# Redesigning a minibinder for a ParB/Sulfiredoxin domain

The starting design is a helical minibinder of 74 residues, and modelling cannot say with confidence how it sits on its target, a ParB/Sulfiredoxin domain-containing protein from Acaryochloris.

Target sequence, possibly one domain of the protein: MSIHRYDLQLTENLSISKIKIDQEIQVLSKSNDAVISEFAEAMRKGADFPPITVFYDGSEYWLADGFSRIKAKEANGDSYILAEVEFGSRHEAKLYAVVTNTNQKSN

Starting design: MKEEIKKKLKKIFEFLKKRGDENTKKVVEKLEKFDDEELFKNPEAIKYLKELEELIEDEPVINAAFRKILSKLN

Predicted starting complex, target first:
Amino acid sequence: MSIHRYDLQLTENLSISKIKIDQEIQVLSKSNDAVISEFAEAMRKGADFPPITVFYDGSEYWLADGFSRIKAKEANGDSYILAEVEFGSRHEAKLYAVVTNTNQKSN
Amino acid sequence: MKEEIKKKLKKIFEFLKKRGDENTKKVVEKLEKFDDEELFKNPEAIKYLKELEELIEDEPVINAAFRKILSKLN
């Protein structure tokens, strides 16, 4: 039936400096230096990573998923990261992060 | 028509009702009274869609998302 792809997802190559991280989200994501280093090395070798997820509240972008990926990009000295932009508040980003963190315990 | 387009549009309308100014909220509320099939056929609905586009013109992120949805319906 469907023969064409309509990309309705707003995806941007977003400046990392524009992405805010709620203190509570940062605690929930619990960065792991070994994972960050592994991701950073894989990125340098050309591995593709899925976009991070941010929530735009009308003024700020709030990180909702992809804490290790952002840290890996920063470690490699990159200024930009591919992001899926959702519309929502800082609180909604936190709720998303809780669900995502629960589903990714082994990562 | 397409369920994914409808879902994205509803999410934009919900965002605008929470974060937009009073004029934007009123226009969104009027648009929500139209059936999905009428939204892009009824001249009154089309008038409100154009009004909404003007009201969010200064908001590049939400405007880009709104225009992306509208382009998929033409």
């Amino acid at each position: 039936m469907s023969i064409h792809r309509y990309d309705l997802q707003l995806t941007e190559n977003l400046s990392i400096s524009k992405i805010k991280i709620d203190q509570e989200i940062q605690v929930l994501s619990k960065s792991n230096d070994a994972v960050i280093s592994e991701f950073a090395e894989a990125m340098r070798k050309g591995a593709d990573f899925p976009p991070i997820t941010v929530f735009y509240d009308g003024s700020e972008y709030w990180l909702a998923d992809g804490f290790s990926r952002i840290k890996a990009k920063e470690a490699n000295g990159d200024s930009y990261i591919l992001a899926e932009v959702e519309f929502g508040s800082r609180h909604e980003a936190k709720l998303y992060a809780v669900v995502t963190n629960t589903n990714q315990k082994s990562n | 028509m397409k369920e994914e387009i409808k879902k994205k549009l509803k999410k934009i309308f919900e965002f605008l009702k929470k974060r937009g100014d009073e004029n934007t909220k009123k226009v969104v509320e009027k648009l929500e009274k139209f059936d999905d099939e009428e939204l892009f056929k009824n001249p009154e609905a089309i008038k409100y869609l154009k009004e909404l586009e003007e009201l969010i013109e200064d908001e590049p992120v939400i405007n880009a998302a709104f225009r992306k949805i509208l382009s998929k319906l033409n």

All structures and binding changes here are computed predictions, unconfirmed by measurement. Each trial makes replacements in the parent sequence, the best design up to that point, and is compared with it. Residues belong to the binder unless marked as the target's.

1. V61, in helix 5, has no contacts that can be reliably assigned. Will V61P let the binder engage the target more strongly? Result: Yes, far more strongly in the prediction, and V61P enters the parent sequence. The binder now has a defined position, with P61 against target Y56, Y61 and F87. Proline's compact ring probably suits this aromatic patch, and may also steady the backbone.

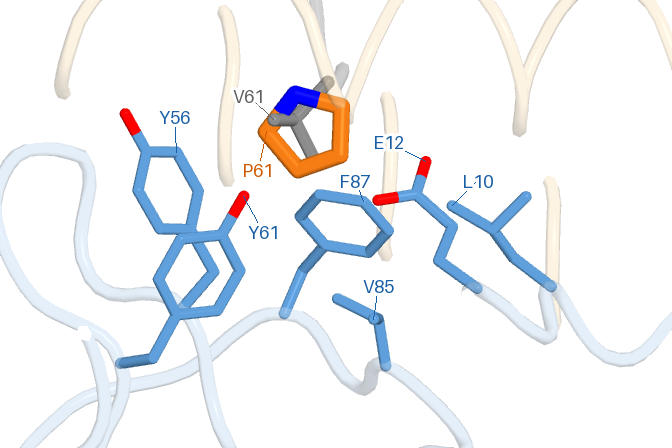
V61P near target Y56, Y61 and F87, with the old side chain gray, the new one orange and target residues blue. Each close-up shows one of several predicted models, with close polar atoms joined by dashes; only those that persist from model to model count as bonds in the text.

2. K8, in helix 1, touches target L8, hydrogen-bonds to target Q9 and forms a salt bridge with target E86. I62, in helix 5, rests on target F87. Is K8R with I62Q harmful or helpful? Result: Very harmful, by prediction. The binder loses its defined placement. Polar glutamine may suit the aromatic ring poorly, but the bulkier arginine could also be responsible.

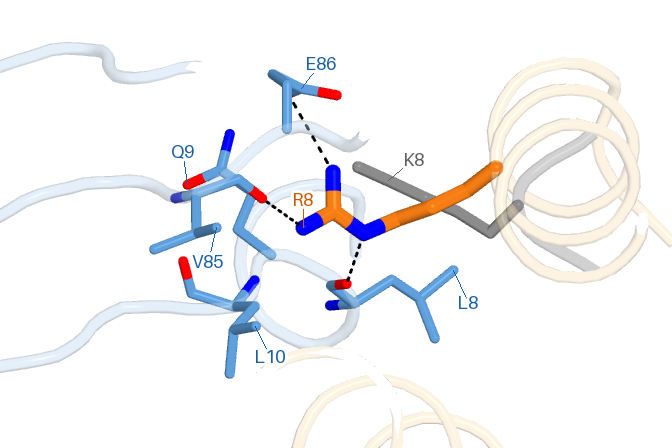
K8R near target L8, Q9 and E86.

3. Consider K8R, P61Y and K68H. K8 contacts target L8, Q9 and E86, P61 sits in the aromatic patch, and K68, in helix 5, lies against target L8 and Q9. Does this set raise, lower or preserve binding? Result: Lowers predicted binding sharply. No reliable complex emerges. Tyrosine may overfill the patch, though all three replacements disturb contact positions.

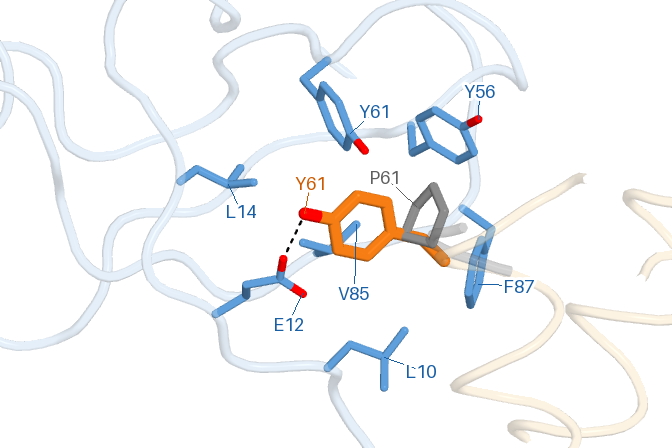
P61Y among target Y56, Y61, V85 and F87.

4. K8 pairs with target E86, R19 in helix 1 grazes target G58, and I62 meets target F87. Do K8E, R19Y and I62V together raise, lower or preserve binding? Result: They lower computed binding greatly. The binder's placement becomes uncertain. Turning a salt bridge into two facing negative charges may contribute, but that effect is not isolated.

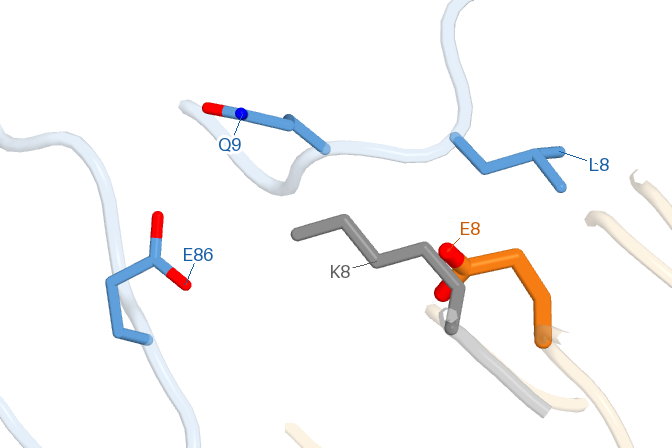
K8E beside target L8, Q9 and E86.

5. R19 only brushes target G58, and E59, in a loop, makes no lasting contact. True or false: the R19K, E59Q variant would outperform the parent sequence? Result: True, it is predicted to, and both replacements are kept. K19 hydrogen-bonds to the backbone of target D57, and K68 gains contact with target L10. Q59 stays off the interface, although removing a negative charge could help against this acidic target.

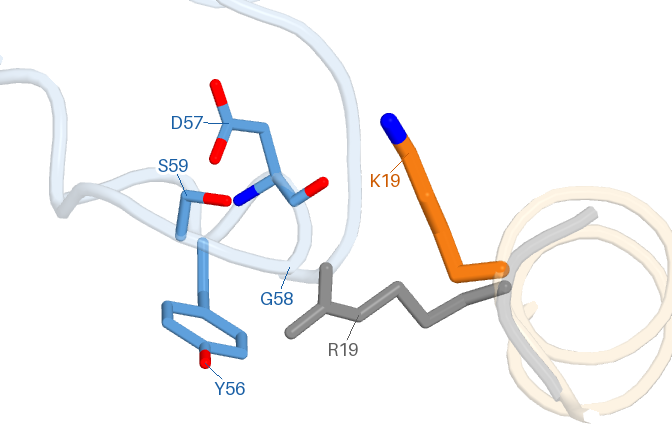
R19K near target D57 and G58.

6. M1, at the chain's start, has no stable contact. K8 meets target L8 and Q9, while F15, in helix 1, lies across target Y56, D57, G58 and F87. Will M1N, K8Y and F15Y let the binder engage more strongly? Result: No, far less strongly in the model. The variant cannot be placed with confidence. An added hydroxyl at 15 or a ring at 8 may fit poorly.

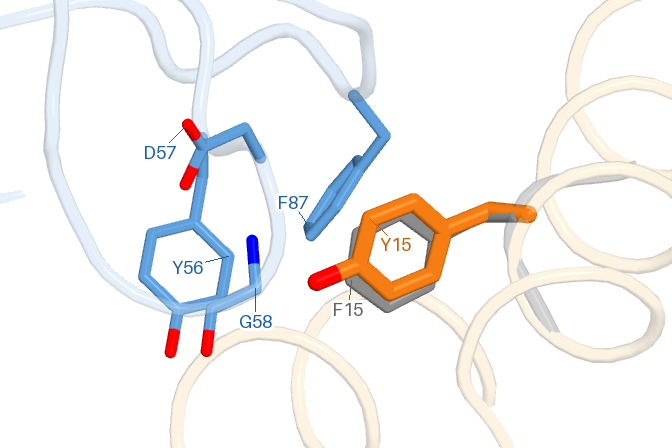
F15Y, with the variant laid onto the earlier design's pose, near target Y56, D57, G58 and F87.

7. K72, in helix 5, leans on target D7 and L8. Is K72L harmful or helpful? Result: Harmful, the prediction suggests. L72 touches target I3 and L8 but leaves target D7. K8 also loses its hydrogen bond to target Q9, and K68 its contact with target L10. Leucine may be too short to span this site.

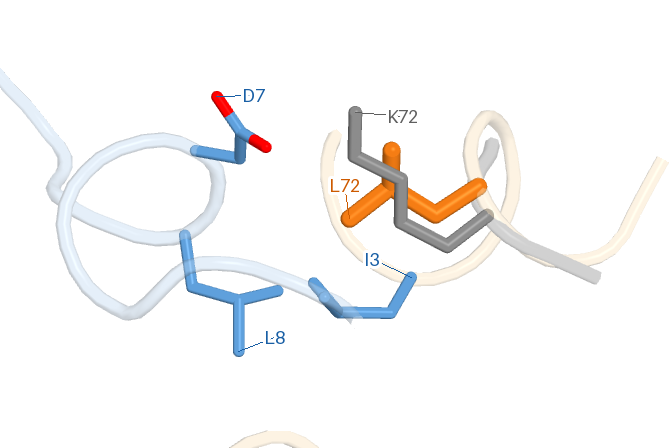
K72L near target I3, D7 and L8.

8. Consider K72F, replacing the same lysine beside target D7 and L8. Does it raise, lower or preserve binding? Result: Roughly preserves modelled binding, so the parent sequence stands. F72 keeps both contacts and adds target M1 and I3, while K8 loses its bond to target Q9. The ring's wider coverage may just offset that loss.

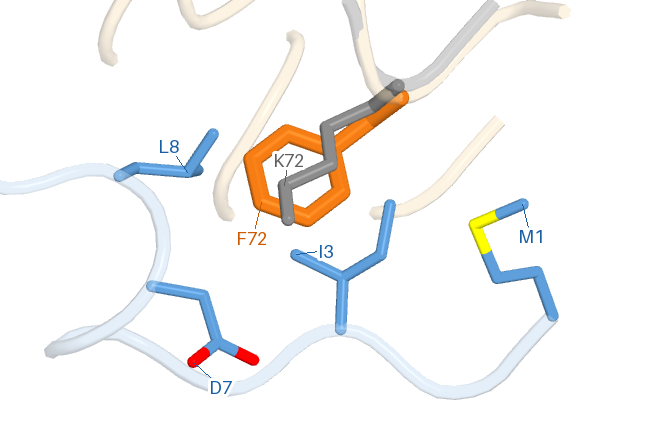
K72F near target M1, I3, D7 and L8.

9. I5, in helix 1, rests against target L8. Does I5L raise, lower or preserve binding? Result: Lowers it, as computed. L5 only skims target L8. K8 gains a salt bridge with target E84 but loses its bond to target Q9, and A64 leaves target L10. Since the two side chains are equal in size, branching probably matters here.

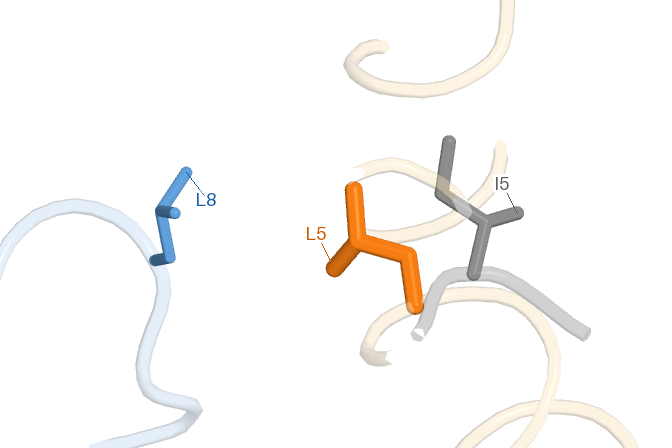
I5L beside target L8.

10. P61 nestles among target Y56, Y61, V85 and F87. True or false: the P61S variant would outperform the parent sequence? Result: False, it is expected to underperform. Serine hydrogen-bonds to target E12 and Y61 and still touches target F87, but gives up target Y56 and V85. K68 also leaves target L10. The polar bonds apparently cannot repay the loss of proline's packing or rigidity.

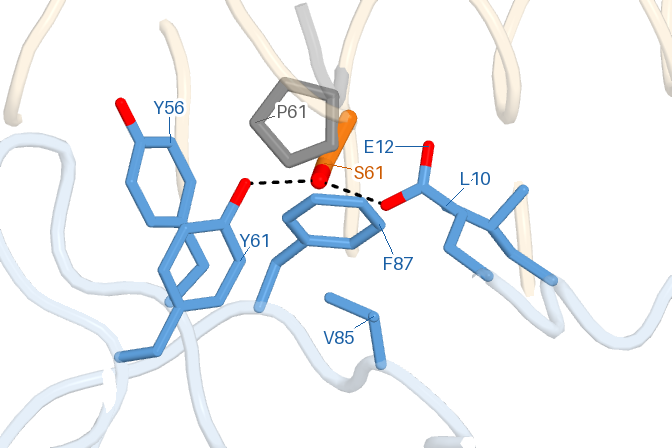
P61S among target E12, Y56, Y61, V85 and F87.

11. K19 bonds to the backbone of target D57, and K72 touches target D7 and L8. Will K19N with K72F let the binder engage more strongly? Result: Yes, more strongly by prediction, and both are carried forward. N19 keeps the backbone bond, F72 covers target I3, D7 and L8, and K8 loses its bond to target Q9. Because K72F alone ties, asparagine seems to make the difference, at least alongside F72. Its shorter side chain may cost less to hold still.

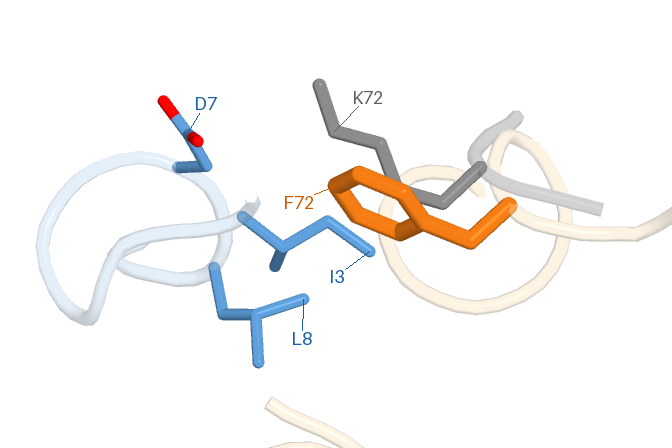
K72F beside target I3, D7 and L8.

12. I5 now touches target I3 and L8, E54 in helix 4 has no regular target partner, and A65 in helix 5 meets target F87. Is combining I5L, E54K and A65K harmful or helpful? Result: Very harmful, according to the model. No dependable arrangement appears. I5L is unfavorable alone, but the share of each new lysine is unknown.

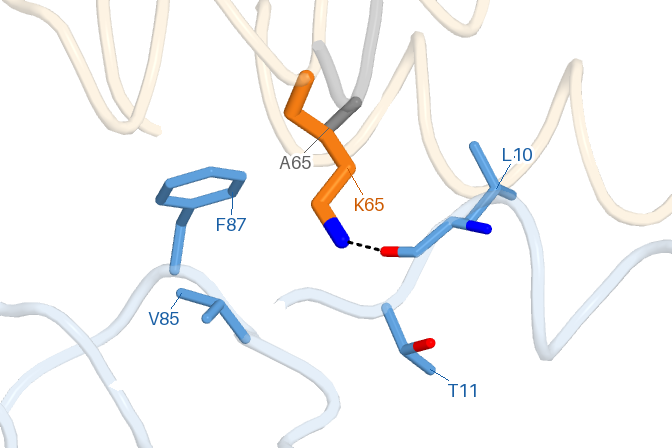
A65K near target L10, V85 and F87.

13. Consider A65K with F66L. A65 sits against target F87, while its helix neighbor F66 has no consistent target contact. Does the pair raise, lower or preserve binding? Result: Lowers predicted binding steeply. The binder's position is again unresolved. Lysine may crowd the interface, or the smaller residue at 66 may loosen the binder's own packing.

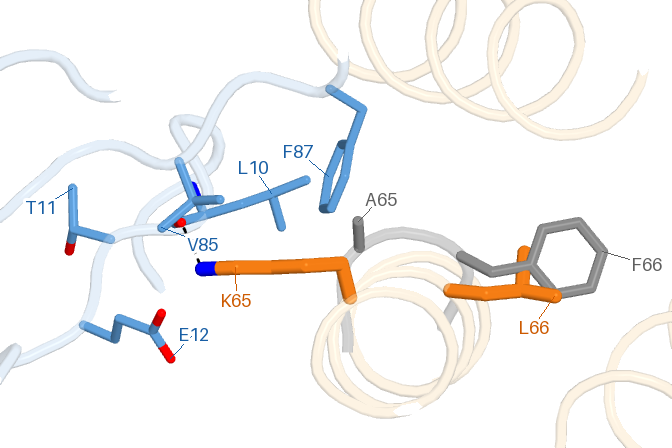
A65K and F66L, with target L10, E12, V85 and F87.

14. V27, in helix 2, is off the interface, and A65 touches target F87. Does V27A with A65K raise, lower or preserve binding? Result: Lowers it greatly in the prediction. Yet K65 hydrogen-bonds to the backbone of target L8 and lies along target L10 and F87, and E4 gains contact with target L8. These contacts do not explain the decline. A27, still off the interface, might weaken the fold.

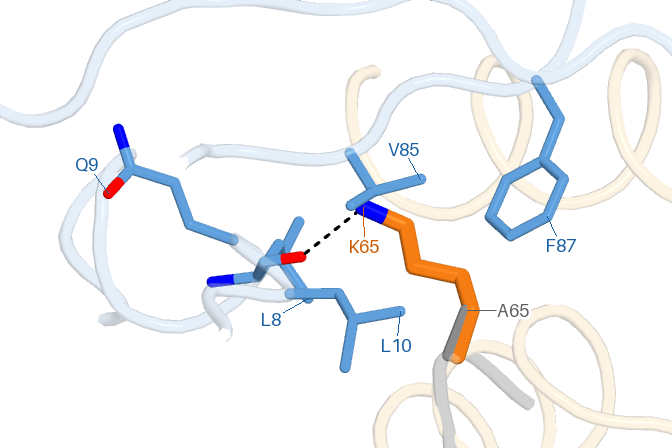
A65K beside target L8, L10 and F87.

15. N63, in helix 5, makes no sustained target contact. True or false: the N63Q variant would outperform the parent sequence? Result: False, it is predicted to fall far short. Q63 makes no such contact either, but K11 loses a salt bridge with target E92, F15 leaves target G58, and N19 loses its bond to target D57. F15 gains target G88, and I62 gains target Y56. The replacement may shift the binder's seating indirectly.

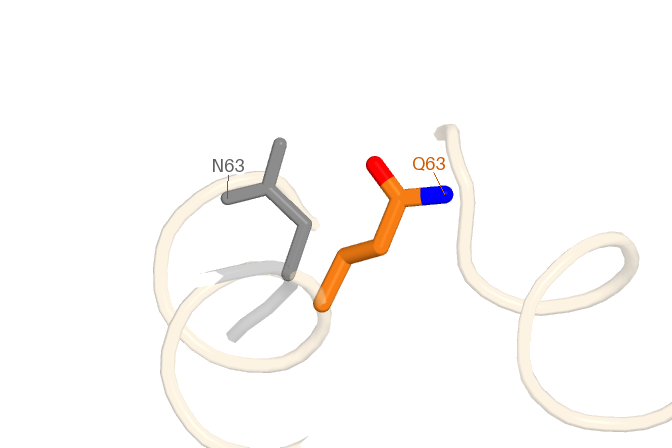
N63Q, with no target residue close enough to draw.

16. K8 touches target L8 and pairs with target E86, F40 in helix 3 is off the interface, and A65 meets target F87. Will K8E, F40I and A65K let the binder engage more strongly? Result: Yes, more strongly as modelled, and all three are kept. K65 bonds to the backbone of target L8 and lies along target L10 and F87. E8 retains target L8 but sits near the like charge of target E86, which K11 now pairs with instead of target E92. I69 reaches target L8, while I40 has no lasting contact. Perhaps E8 offsets the charge K65 adds, which would fit their poor showing apart, but F40I could also be decisive.

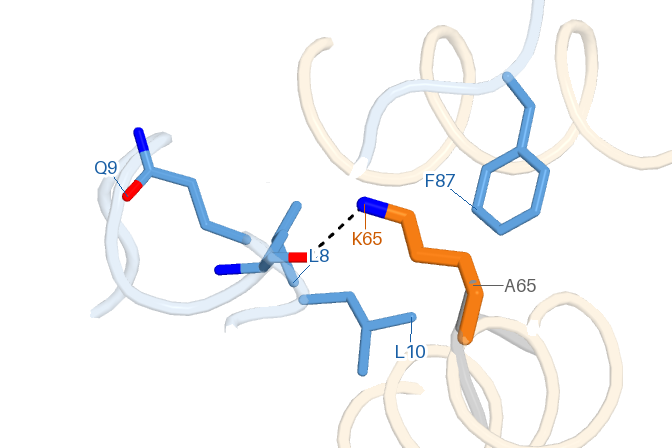
A65K near target L8, Q9, L10 and F87.

17. D21, in a loop, and L49 and E54, in helix 4, all lack stable target contacts. Is combining D21N, L49I and E54K harmful or helpful? Result: Very harmful, the prediction indicates. The new residues remain off the interface. E8 and K11 both part from target E86, and F15 trades target G58 for target G88. I12 gains target F87, and I62 gains target Y56. The cause is presumably indirect.

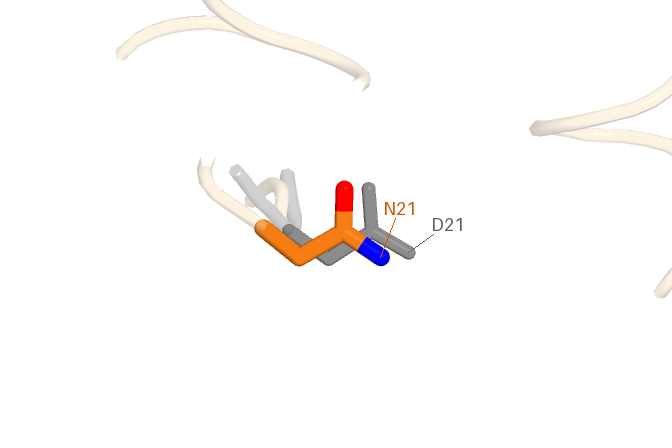
D21N, with the old binder laid onto the new pose and no target residue close enough to draw.

The best design overall comes from trial 16. Relative to the start it carries K8E, R19N, F40I, E59Q, V61P, A65K and K72F. It is predicted to bind far better, through a confidently modelled interface.

Final design: MKEEIKKELKKIFEFLKKNGDENTKKVVEKLEKFDDEELIKNPEAIKYLKELEELIEDQPPINAKFRKILSFLN

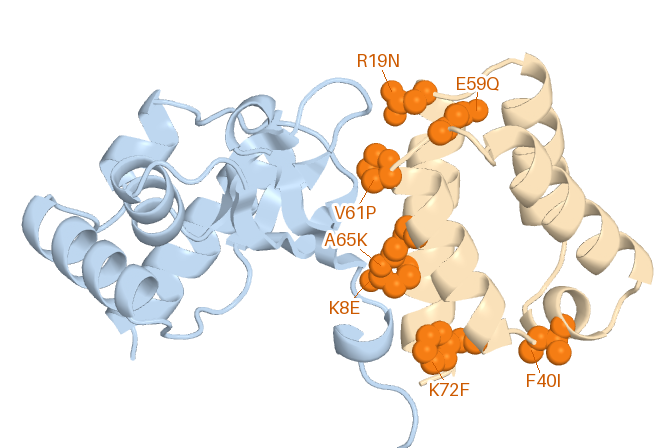
The final complex, with the target pale blue, the binder pale orange and side chains that differ from the start as orange spheres.

The predictions favor a binder that lays helices 1 and 5 across two largely nonpolar patches. At target Y56, Y61 and F87, they favor compact, rigid proline at 61, supported by aromatic F15 and aliphatic I62. Around target L8 and L10, they favor isoleucine over leucine at 5, with further packing from A64, K68 and I69. At 72, phenylalanine or lysine fares better than leucine.

Among polar contacts, they favor asparagine at 19 bonding to the backbone of target D57. The best model also pairs E4 with target R5 and K11 with target E86, though neither binder position is tested. Lysine at 65 is favored only in company with E8 and I40.

The predictions argue against trading proline's packing for hydrogen bonds, and against assuming that positions off the interface, such as 63, are free to change. Even a conservative replacement there can sharply lower predicted binding.